# Side-chain replacements in a nanobody directed at a Nocardioides sigma-70 region 2 protein

The starting design was a 125-residue nanobody (VHH) that had no reliably predicted position on its target, an RNA polymerase sigma-70 region 2 domain-containing protein from Nocardioides.

Target sequence, possibly one domain of the protein: MPPTHLAGLLQRAARHDCDAFATFYDRTIDNAYHLARIVSAHPDDVDQIVGAAYLNAWLDSASHGGTGYSPRAWLMVLVELNAADPARRGS

Starting nanobody: EVQLVESGGGLVQPGGSLRLSCAASGVIFSTLVMGWFRQAPGKGREFVATHASGKYIDRTNYADSVKGRFTISRDNAGNSVYLQMNSLRAEDTAVYYCLFLAFPGRGGSDLKTYWGQGTQVTVSS

Predicted starting complex, target first:
Amino acid sequence: MPPTHLAGLLQRAARHDCDAFATFYDRTIDNAYHLARIVSAHPDDVDQIVGAAYLNAWLDSASHGGTGYSPRAWLMVLVELNAADPARRGS
Amino acid sequence: EVQLVESGGGLVQPGGSLRLSCAASGVIFSTLVMGWFRQAPGKGREFVATHASGKYIDRTNYADSVKGRFTISRDNAGNSVYLQMNSLRAEDTAVYYCLFLAFPGRGGSDLKTYWGQGTQVTVSS
């Protein structure tokens, strides 16, 4: 049976399991939007910040296990990084 | 409201090439993953290739089994994604599905995974 806890969902997403990533998204999206609204300089940037954070989470999901962060804390770090300087995330 | 249409499949001999296309209609999100998955009879859907696109992100990934043979690309408008498949082998025989993994806009609550209807690729002597 495939794992359904958040860390397990990220491990499955690292192997391109889109359903696992969608479940991770569904379980964390309210937290991500809440934080993005708090930390963004402009309300119009919130959707882009959240989207970029999840794109990073999808791309780098294999790296989560080495960080020492819980999956939720890791995602919140990604939200804050994208809110602070989205340009640095793409370079 | 996003609709995906795959094309370009067909029958080809081993060593041959095909180019798959996936055209998206509807609203295109600025942050998305586009890609290709395949499903052989009796098997689960298998990752082939993805292109991740965001404001400052442009990255590709390939399954080990297709590296060096397949190339994912997209058009300048971002409405289409392509898979160039070279050096095809019998094990590449599958229905190929286009994927868009799109993040919702303002106030969005659901991650949207959009799949096309599939296009058959058959590699046979």
């Amino acid at each position: 049976m495939p794992p359904t806890h958040l860390a397990g969902l990220l491990q499955r997403a690292a192997r391109h399991d889109c359903d696992a990533f969608a479940t991770f998204y569904d379980r964390t999206i309210d937290n991500a939007y809440h934080l993005a609204r708090i930390v963004s300089a402009h309300p119009d940037d919130v959707d882009q910040i959240v989207g970029a954070a999840y794109l990073n989470a999808w791309l780098d999901s294999a790296s989560h296990g080495g960080t020492g962060y819980s999956p939720r804390a890791w995602l919140m770090v990604l939200v804050e990084l994208n809110a602070a300087d989205p340009a640095r995330r793409g370079s | 409201e996003v609709q995906l249409v795959e094309s370009g499949g067909g029958l080809v001999q081993p060593g041959g090439s095909l180019r798959l296309s996936c055209a998206a209609s509807g609203v295109i999100f600025s942050t998305l993953v586009m890609g290709w998955f395949r499903q052989a009879p009796g098997k689960g859907r298998e990752f082939v290739a993805t292109h991740a696109s965001g404001k400052y992100i442009d990255r590709t990934n390939y399954a080990d089994s297709v590296k060096g043979r397949f190339t994912i690309s997209r058009d300048n408008a971002g409405n289409s994604v392509y898979l160039q498949m070279n050096s095809l082998r019998a094990e590449d025989t599958a229905v190929y599905y286009c994927l868009f993994l799109a993040f919702p806009g303002r106030g969005g609550s659901d991650l949207k995974t959009y799949w096309g209807q599939g296009t058959q690729v058959t590699v046979s002597s």

All structures and binding effects described here were computed, not measured. Residues are numbered sequentially along each chain, without an antibody numbering scheme. Every replacement was made in the binder, and each design was built on and compared with the current lead, initially the starting design.

## Ala52Gly/Leu111Val

The first design shortened Ala52 in CDR2 and Leu111 in CDR3, neither of which had an assignable target partner. Predicted binding was reduced. The nanobody's placement remained uncertain, so contacts could not explain the loss.

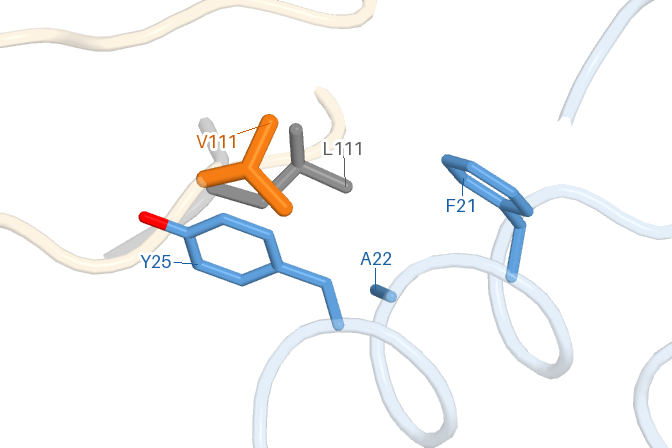
Leu111Val is shown with the old side chain in gray, the new one in orange, and target Phe21, Ala22 and Tyr25 in blue. The close-ups each come from a single predicted structure, whose polar contacts are dashed; some don't hold up in repeat predictions, and the text doesn't count them.

## Ala52Tyr/Gly105Lys/Arg106Asn

An aromatic ring at CDR2 position 52 was combined with moving a positive charge in CDR3 from position 106 to 105. The old residues had no defined contacts. These replacements reduced predicted binding, and no dependable pose emerged.

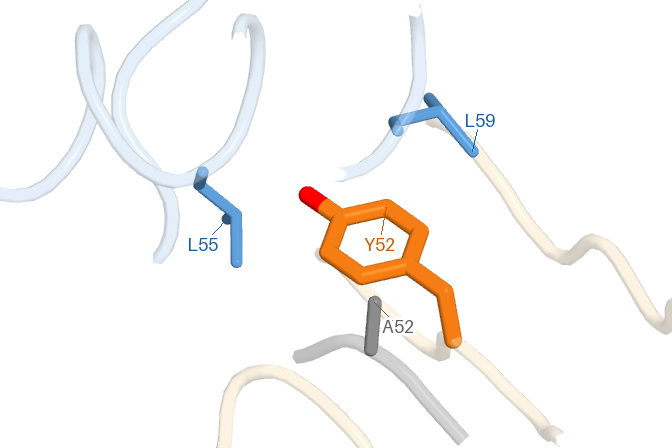
Ala52Tyr is shown with target Leu55 and Leu59.

## Leu111Ile

Leu111 in CDR3, still without a known partner, became its β-branched isomer. Predicted binding was reduced, for reasons the uncertain structure could not reveal.

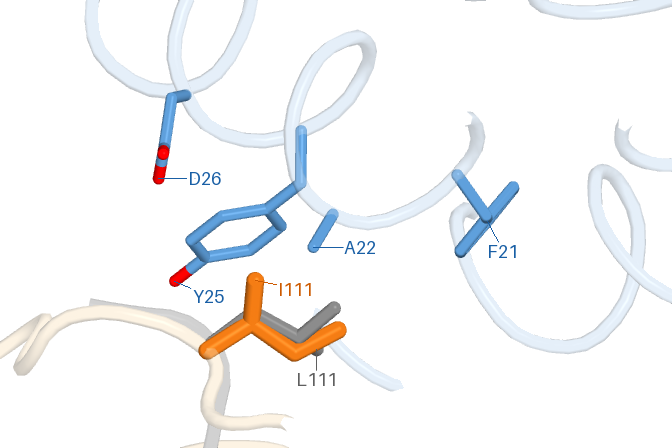
Leu111Ile appears beside target Phe21, Ala22, Tyr25 and Asp26.

## Leu101Met

Flexible methionine replaced Leu101, another CDR3 residue with undefined contacts. This left predicted binding essentially unchanged and the pose unresolved, and the replacement was not kept.

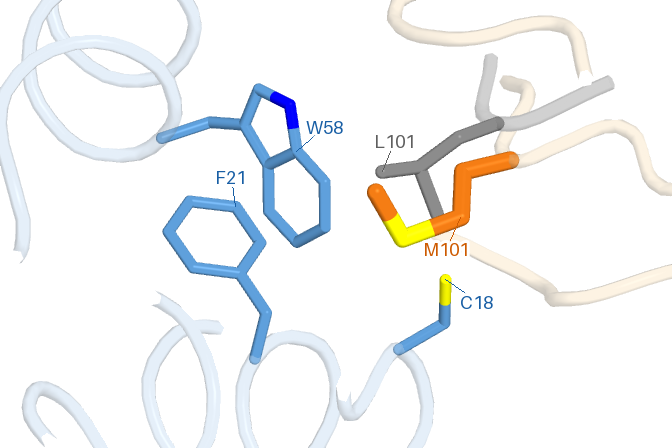
Leu101Met is drawn with target Cys18, Phe21 and Trp58.

## Ala52Val/Gly54Asn/Tyr56Asn

CDR2 received a larger aliphatic group and two polar amides at positions with no established partners. Predicted binding was about the same. The nanobody still lacked a settled orientation, and the starting design remained the current lead.

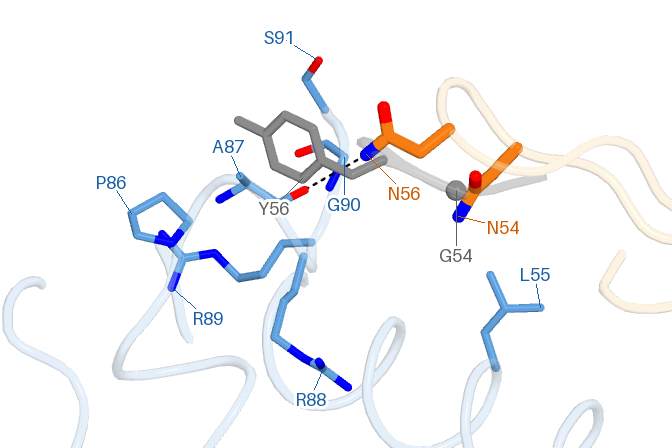
Tyr56Asn and Gly54Asn are shown with target Leu55 and the stretch from Pro86 to Ser91.

## Leu99Phe/Leu101Tyr/Phe103His

In CDR3, whose contacts were still unknown, two leucines became aromatic and a phenylalanine became the more polar histidine. The combination reduced predicted binding, with no trustworthy interface to suggest why.

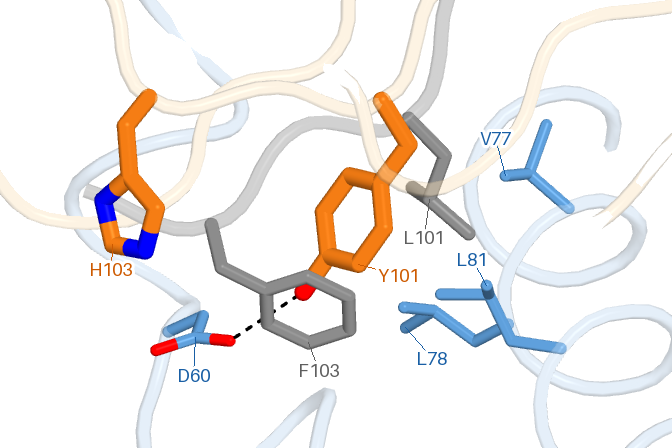
Leu101Tyr and Phe103His appear with target Asp60, Val77, Leu78 and Leu81, the old binder being overlaid on the new pose.

## Leu99Tyr

Tyrosine alone replaced Leu99, which had no assigned contact at the start of CDR3. Predicted binding was reduced and the placement stayed ambiguous. Together with the preceding design, this hinted that an aromatic ring suited position 99 poorly.

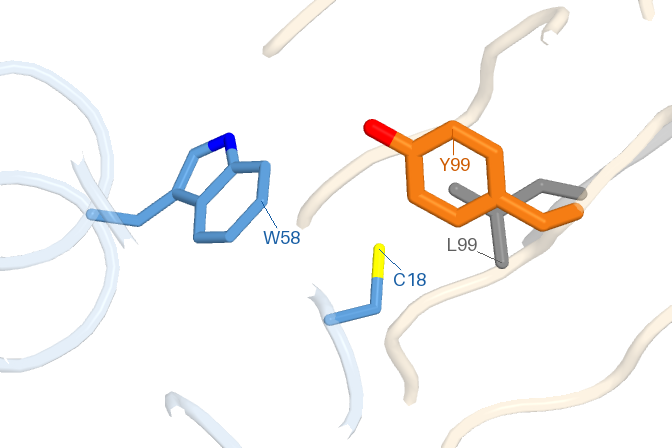
Leu99Tyr is shown with target Cys18 and Trp58.

## Tyr56Asn/Arg59Thr/Leu99Tyr

The same CDR3 tyrosine was paired with smaller polar residues in place of CDR2 Tyr56 and Arg59, whose partners were likewise undetermined. Predicted binding was again reduced. No reliable pose appeared, and Leu99Tyr alone might have accounted for the loss.

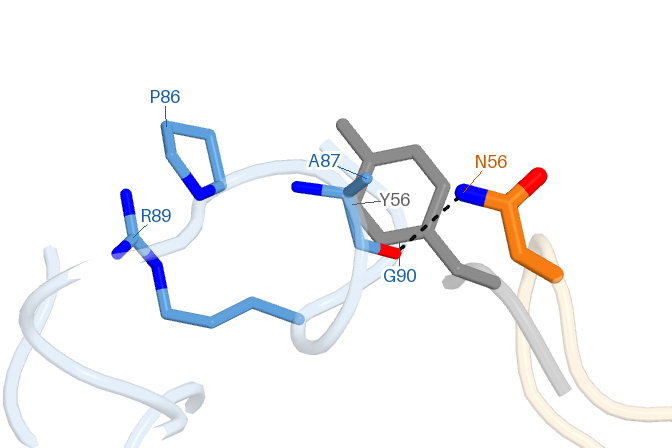
Tyr56Asn is drawn with target Pro86, Ala87, Arg89 and Gly90.

## Arg106Gly

Arg106 in CDR3, with no identifiable partner, lost its long, positively charged side chain. Predicted binding was greatly improved, and this design became the current lead. The nanobody now had a defined pose, although Gly106 itself made no consistent target contact. Removing bulk or charge may have relieved an unfavorable encounter, or glycine may have allowed a backbone turn that let neighboring residues settle onto the target.

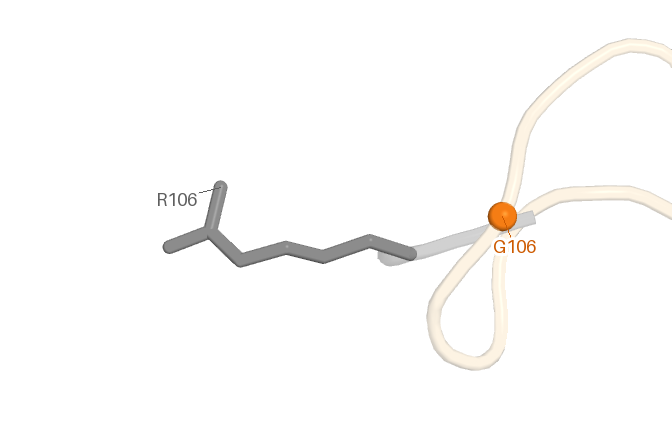
Arg106Gly is shown with the old binder overlaid on the new pose and no target residue near enough to draw.

## Val33Leu/Ser109Tyr/Asp110Gly

Before these replacements, CDR1 Val33 rested against target Trp58. In CDR3, Ser109 made a backbone hydrogen bond to target Tyr25, while Asp110 lay near the like charge of target Asp26. Changing all three improved predicted binding, and the set was carried forward.

In a shifted pose, Leu33 reached target Leu55 as well as Trp58. Tyr109 lay against target Asp26, Ile29 and Asp30, hydrogen-bonding to the last, and Gly110 made a backbone hydrogen bond to target Asp26. Binder Lys55 gained a salt bridge to target Asp45, although binder Leu32 and Leu101 left target Phe21. Relief of charge repulsion and broader packing probably helped, but their contributions could not be separated.

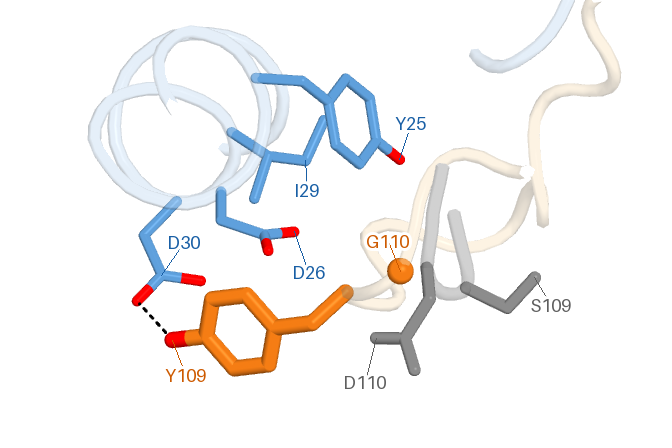
Ser109Tyr and Asp110Gly appear with target Tyr25, Asp26, Ile29 and Asp30.

## Leu32Ile/Ile57Val/Pro104Tyr

This design altered one residue in each CDR. Leu32 had grazed target Leu55, Ile57 had lain against target Ala52, Leu55 and Asn56, and Pro104 had rested on target Tyr25. Predicted binding was sharply reduced.

The pose moved, with Ile32 meeting target Tyr54, Leu55 and Trp58, Val57 meeting target Leu59, and Tyr104 finding no lasting partner. The salt bridge to target Asp45 disappeared. The new packing apparently failed to compensate for the disturbed CDR2 contacts and the loss of a proline that may have shaped CDR3.

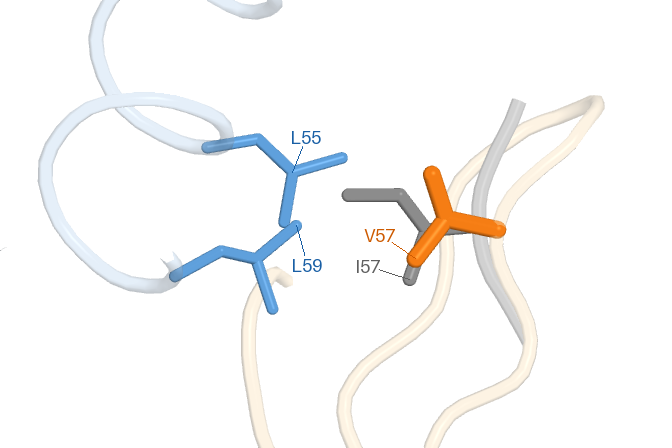
Ile57Val is shown with target Leu55 and Leu59, the old binder being overlaid on the new pose.

## Leu32Phe/Leu111Ile

Phenylalanine replaced CDR1 Leu32, at the edge of target Leu55, and isoleucine replaced CDR3 Leu111, which sat against target Phe21, Ala22 and Tyr25. With predicted binding improved, this design became the current lead.

Both new residues kept the old contacts. Elsewhere, binder Ser30, Leu101 and Phe103 gained packing against target Gln48, Phe21 and Gly51, respectively, while some CDR2 packing was lost. The benefit may therefore have come from subtle adjustment across the interface. Leu111Ile alone had reduced predicted binding in the starting design, so either its effect depended on context or Phe32 supplied the gain.

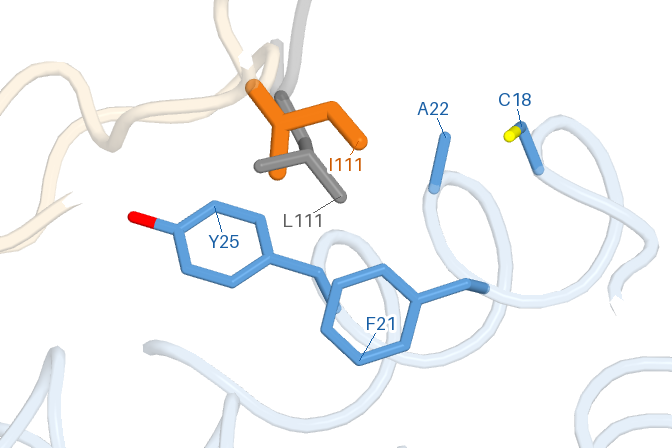
Leu111Ile is drawn with target Cys18, Phe21, Ala22 and Tyr25.

## Gly108Pro/Tyr109Ser/Ile111Leu

Proline replaced CDR3 Gly108, which had a backbone hydrogen bond to target Tyr25. Tyr109, on target Asp26, Ile29 and Asp30, and Ile111, on target Phe21, Ala22 and Tyr25, reverted to their starting identities. A large reduction in predicted binding followed.

Pro108 met target Ile29 and Tyr33, and Leu111 kept the same partners, but Ser109 offered only a backbone hydrogen bond to target Tyr25. CDR2 also lost its salt bridge and hydrogen bond to target Asp45. Removing the tyrosine ring and stiffening the loop were both plausible causes.

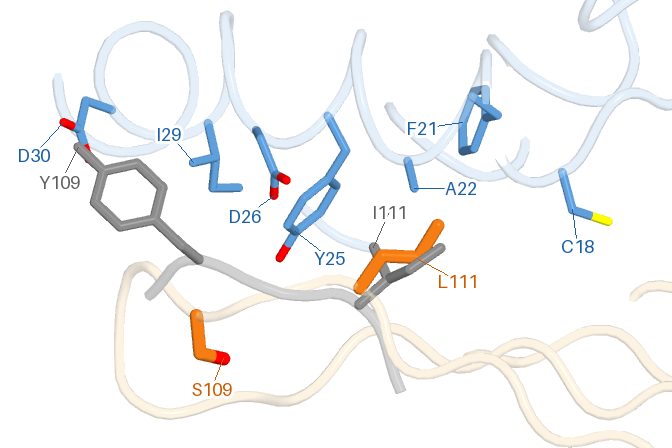
Ile111Leu and Tyr109Ser appear with target residues including Phe21, Tyr25, Asp26, Ile29 and Asp30.

## Leu33Met/Arg59His

Methionine replaced CDR1 Leu33, which contacted target Leu55 and Trp58. Histidine replaced CDR2 Arg59, which engaged target Asn56 through a hydrogen bond, Leu59 through packing and Asp60 through a salt bridge. The pair reduced predicted binding.

Met33 only brushed target Cys18 and Trp58, and His59 retained just the contact with target Leu59. Being shorter and mostly neutral, histidine probably could not reproduce arginine's polar interactions, though looser packing at position 33 may also have mattered.

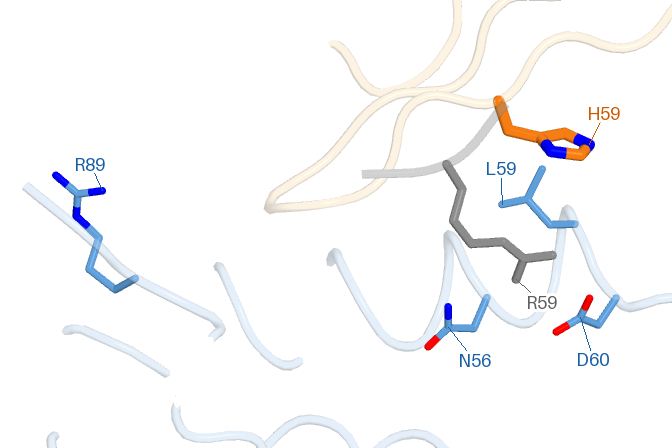
Arg59His is shown with target Asn56, Leu59, Asp60 and Arg89.

## Arg59Met/Gly107Leu/Tyr109His

Arg59, the partner of target Asn56, Leu59 and Asp60, was now replaced alongside two CDR3 residues. Gly107 had skimmed target Ile29, Asp30 and Tyr33, and Tyr109 had covered target Asp26, Ile29 and Asp30. Predicted binding was greatly reduced.

Leu107 settled against target Tyr33, but Met59 scarcely reached target Leu59, and His109 made only a backbone hydrogen bond to target Tyr25. The salt bridges to target Asp45 and Asp60 were both gone. Weakening CDR2 and CDR3 contacts together likely outweighed the added packing.

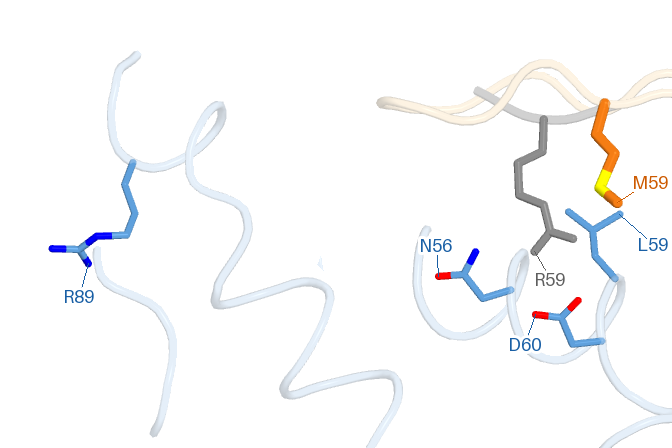
Arg59Met is drawn with target Asn56, Leu59, Asp60 and Arg89.

## Tyr56Thr

Threonine replaced CDR2 Tyr56, which hydrogen-bonded to target Asp45 and lay against that residue and target Gln48, Ile49 and Pro86. Predicted binding was essentially unchanged, and the current lead was retained. Thr56 made only glancing contact with target Ala52, Asn82 and Arg88, suggesting that the tyrosine's extensive contacts had brought little net benefit.

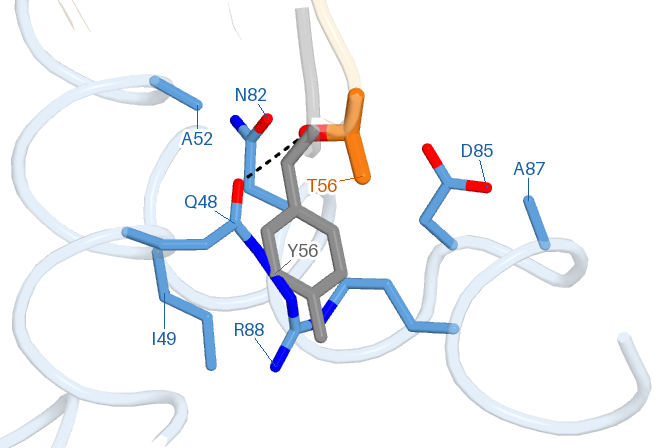
Tyr56Thr appears with target residues including Gln48, Ile49, Ala52, Asn82 and Arg88.

## Leu32Phe/Val33Leu/Arg106Gly/Ser109Tyr/Asp110Gly/Leu111Ile

The best design overall carried these six replacements. Its interface was modelled with confidence, and its predicted binding was greatly improved over the start.

Final nanobody: EVQLVESGGGLVQPGGSLRLSCAASGVIFSTFLMGWFRQAPGKGREFVATHASGKYIDRTNYADSVKGRFTISRDNAGNSVYLQMNSLRAEDTAVYYCLFLAFPGGGGYGIKTYWGQGTQVTVSS

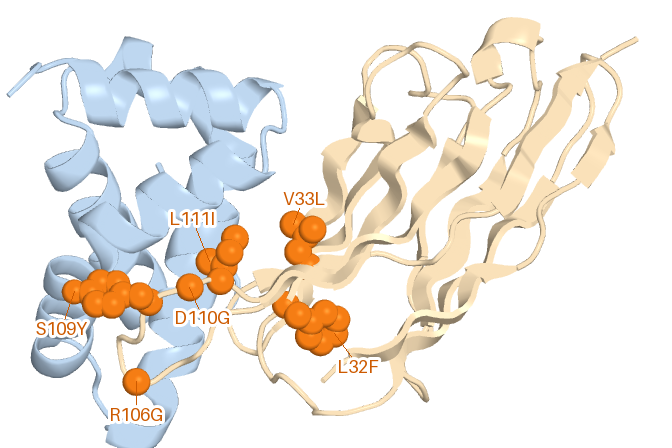
The whole final complex shows the target in pale blue and the binder in pale orange, with side chains that differ from the start as orange spheres.

The predictions favored a binder that covered the target's hydrophobic helical surface with aliphatic and aromatic side chains. Binder Leu101, Phe103, Pro104 and Ile111 gathered around target Phe21 and Tyr25, while binder Leu33 and Ile57 covered the patch around target Leu55 and Trp58. The target's acidic residues were met by complementary partners: positive Lys55 and Arg59 for target Asp45 and Asp60, and the hydrogen-bonding aromatic Tyr109 for target Asp30. Binder position 56 tolerated a smaller side chain.

In CDR3, the predictions favored glycine at 106, the only gain traced to a single replacement. In the final model, binder Gly106, Gly108 and Gly110 made backbone hydrogen bonds to target Asp47, Tyr25 and Asp26, respectively. The predictions disfavored arginine at binder position 106 and, in the starting background, an aromatic ring at 99. Less certainly, because the replacements came in groups, they also argued against placing negative charge beside target Asp26, giving up binder Arg59 or Tyr109, or disturbing the glycines and proline of the final CDR3.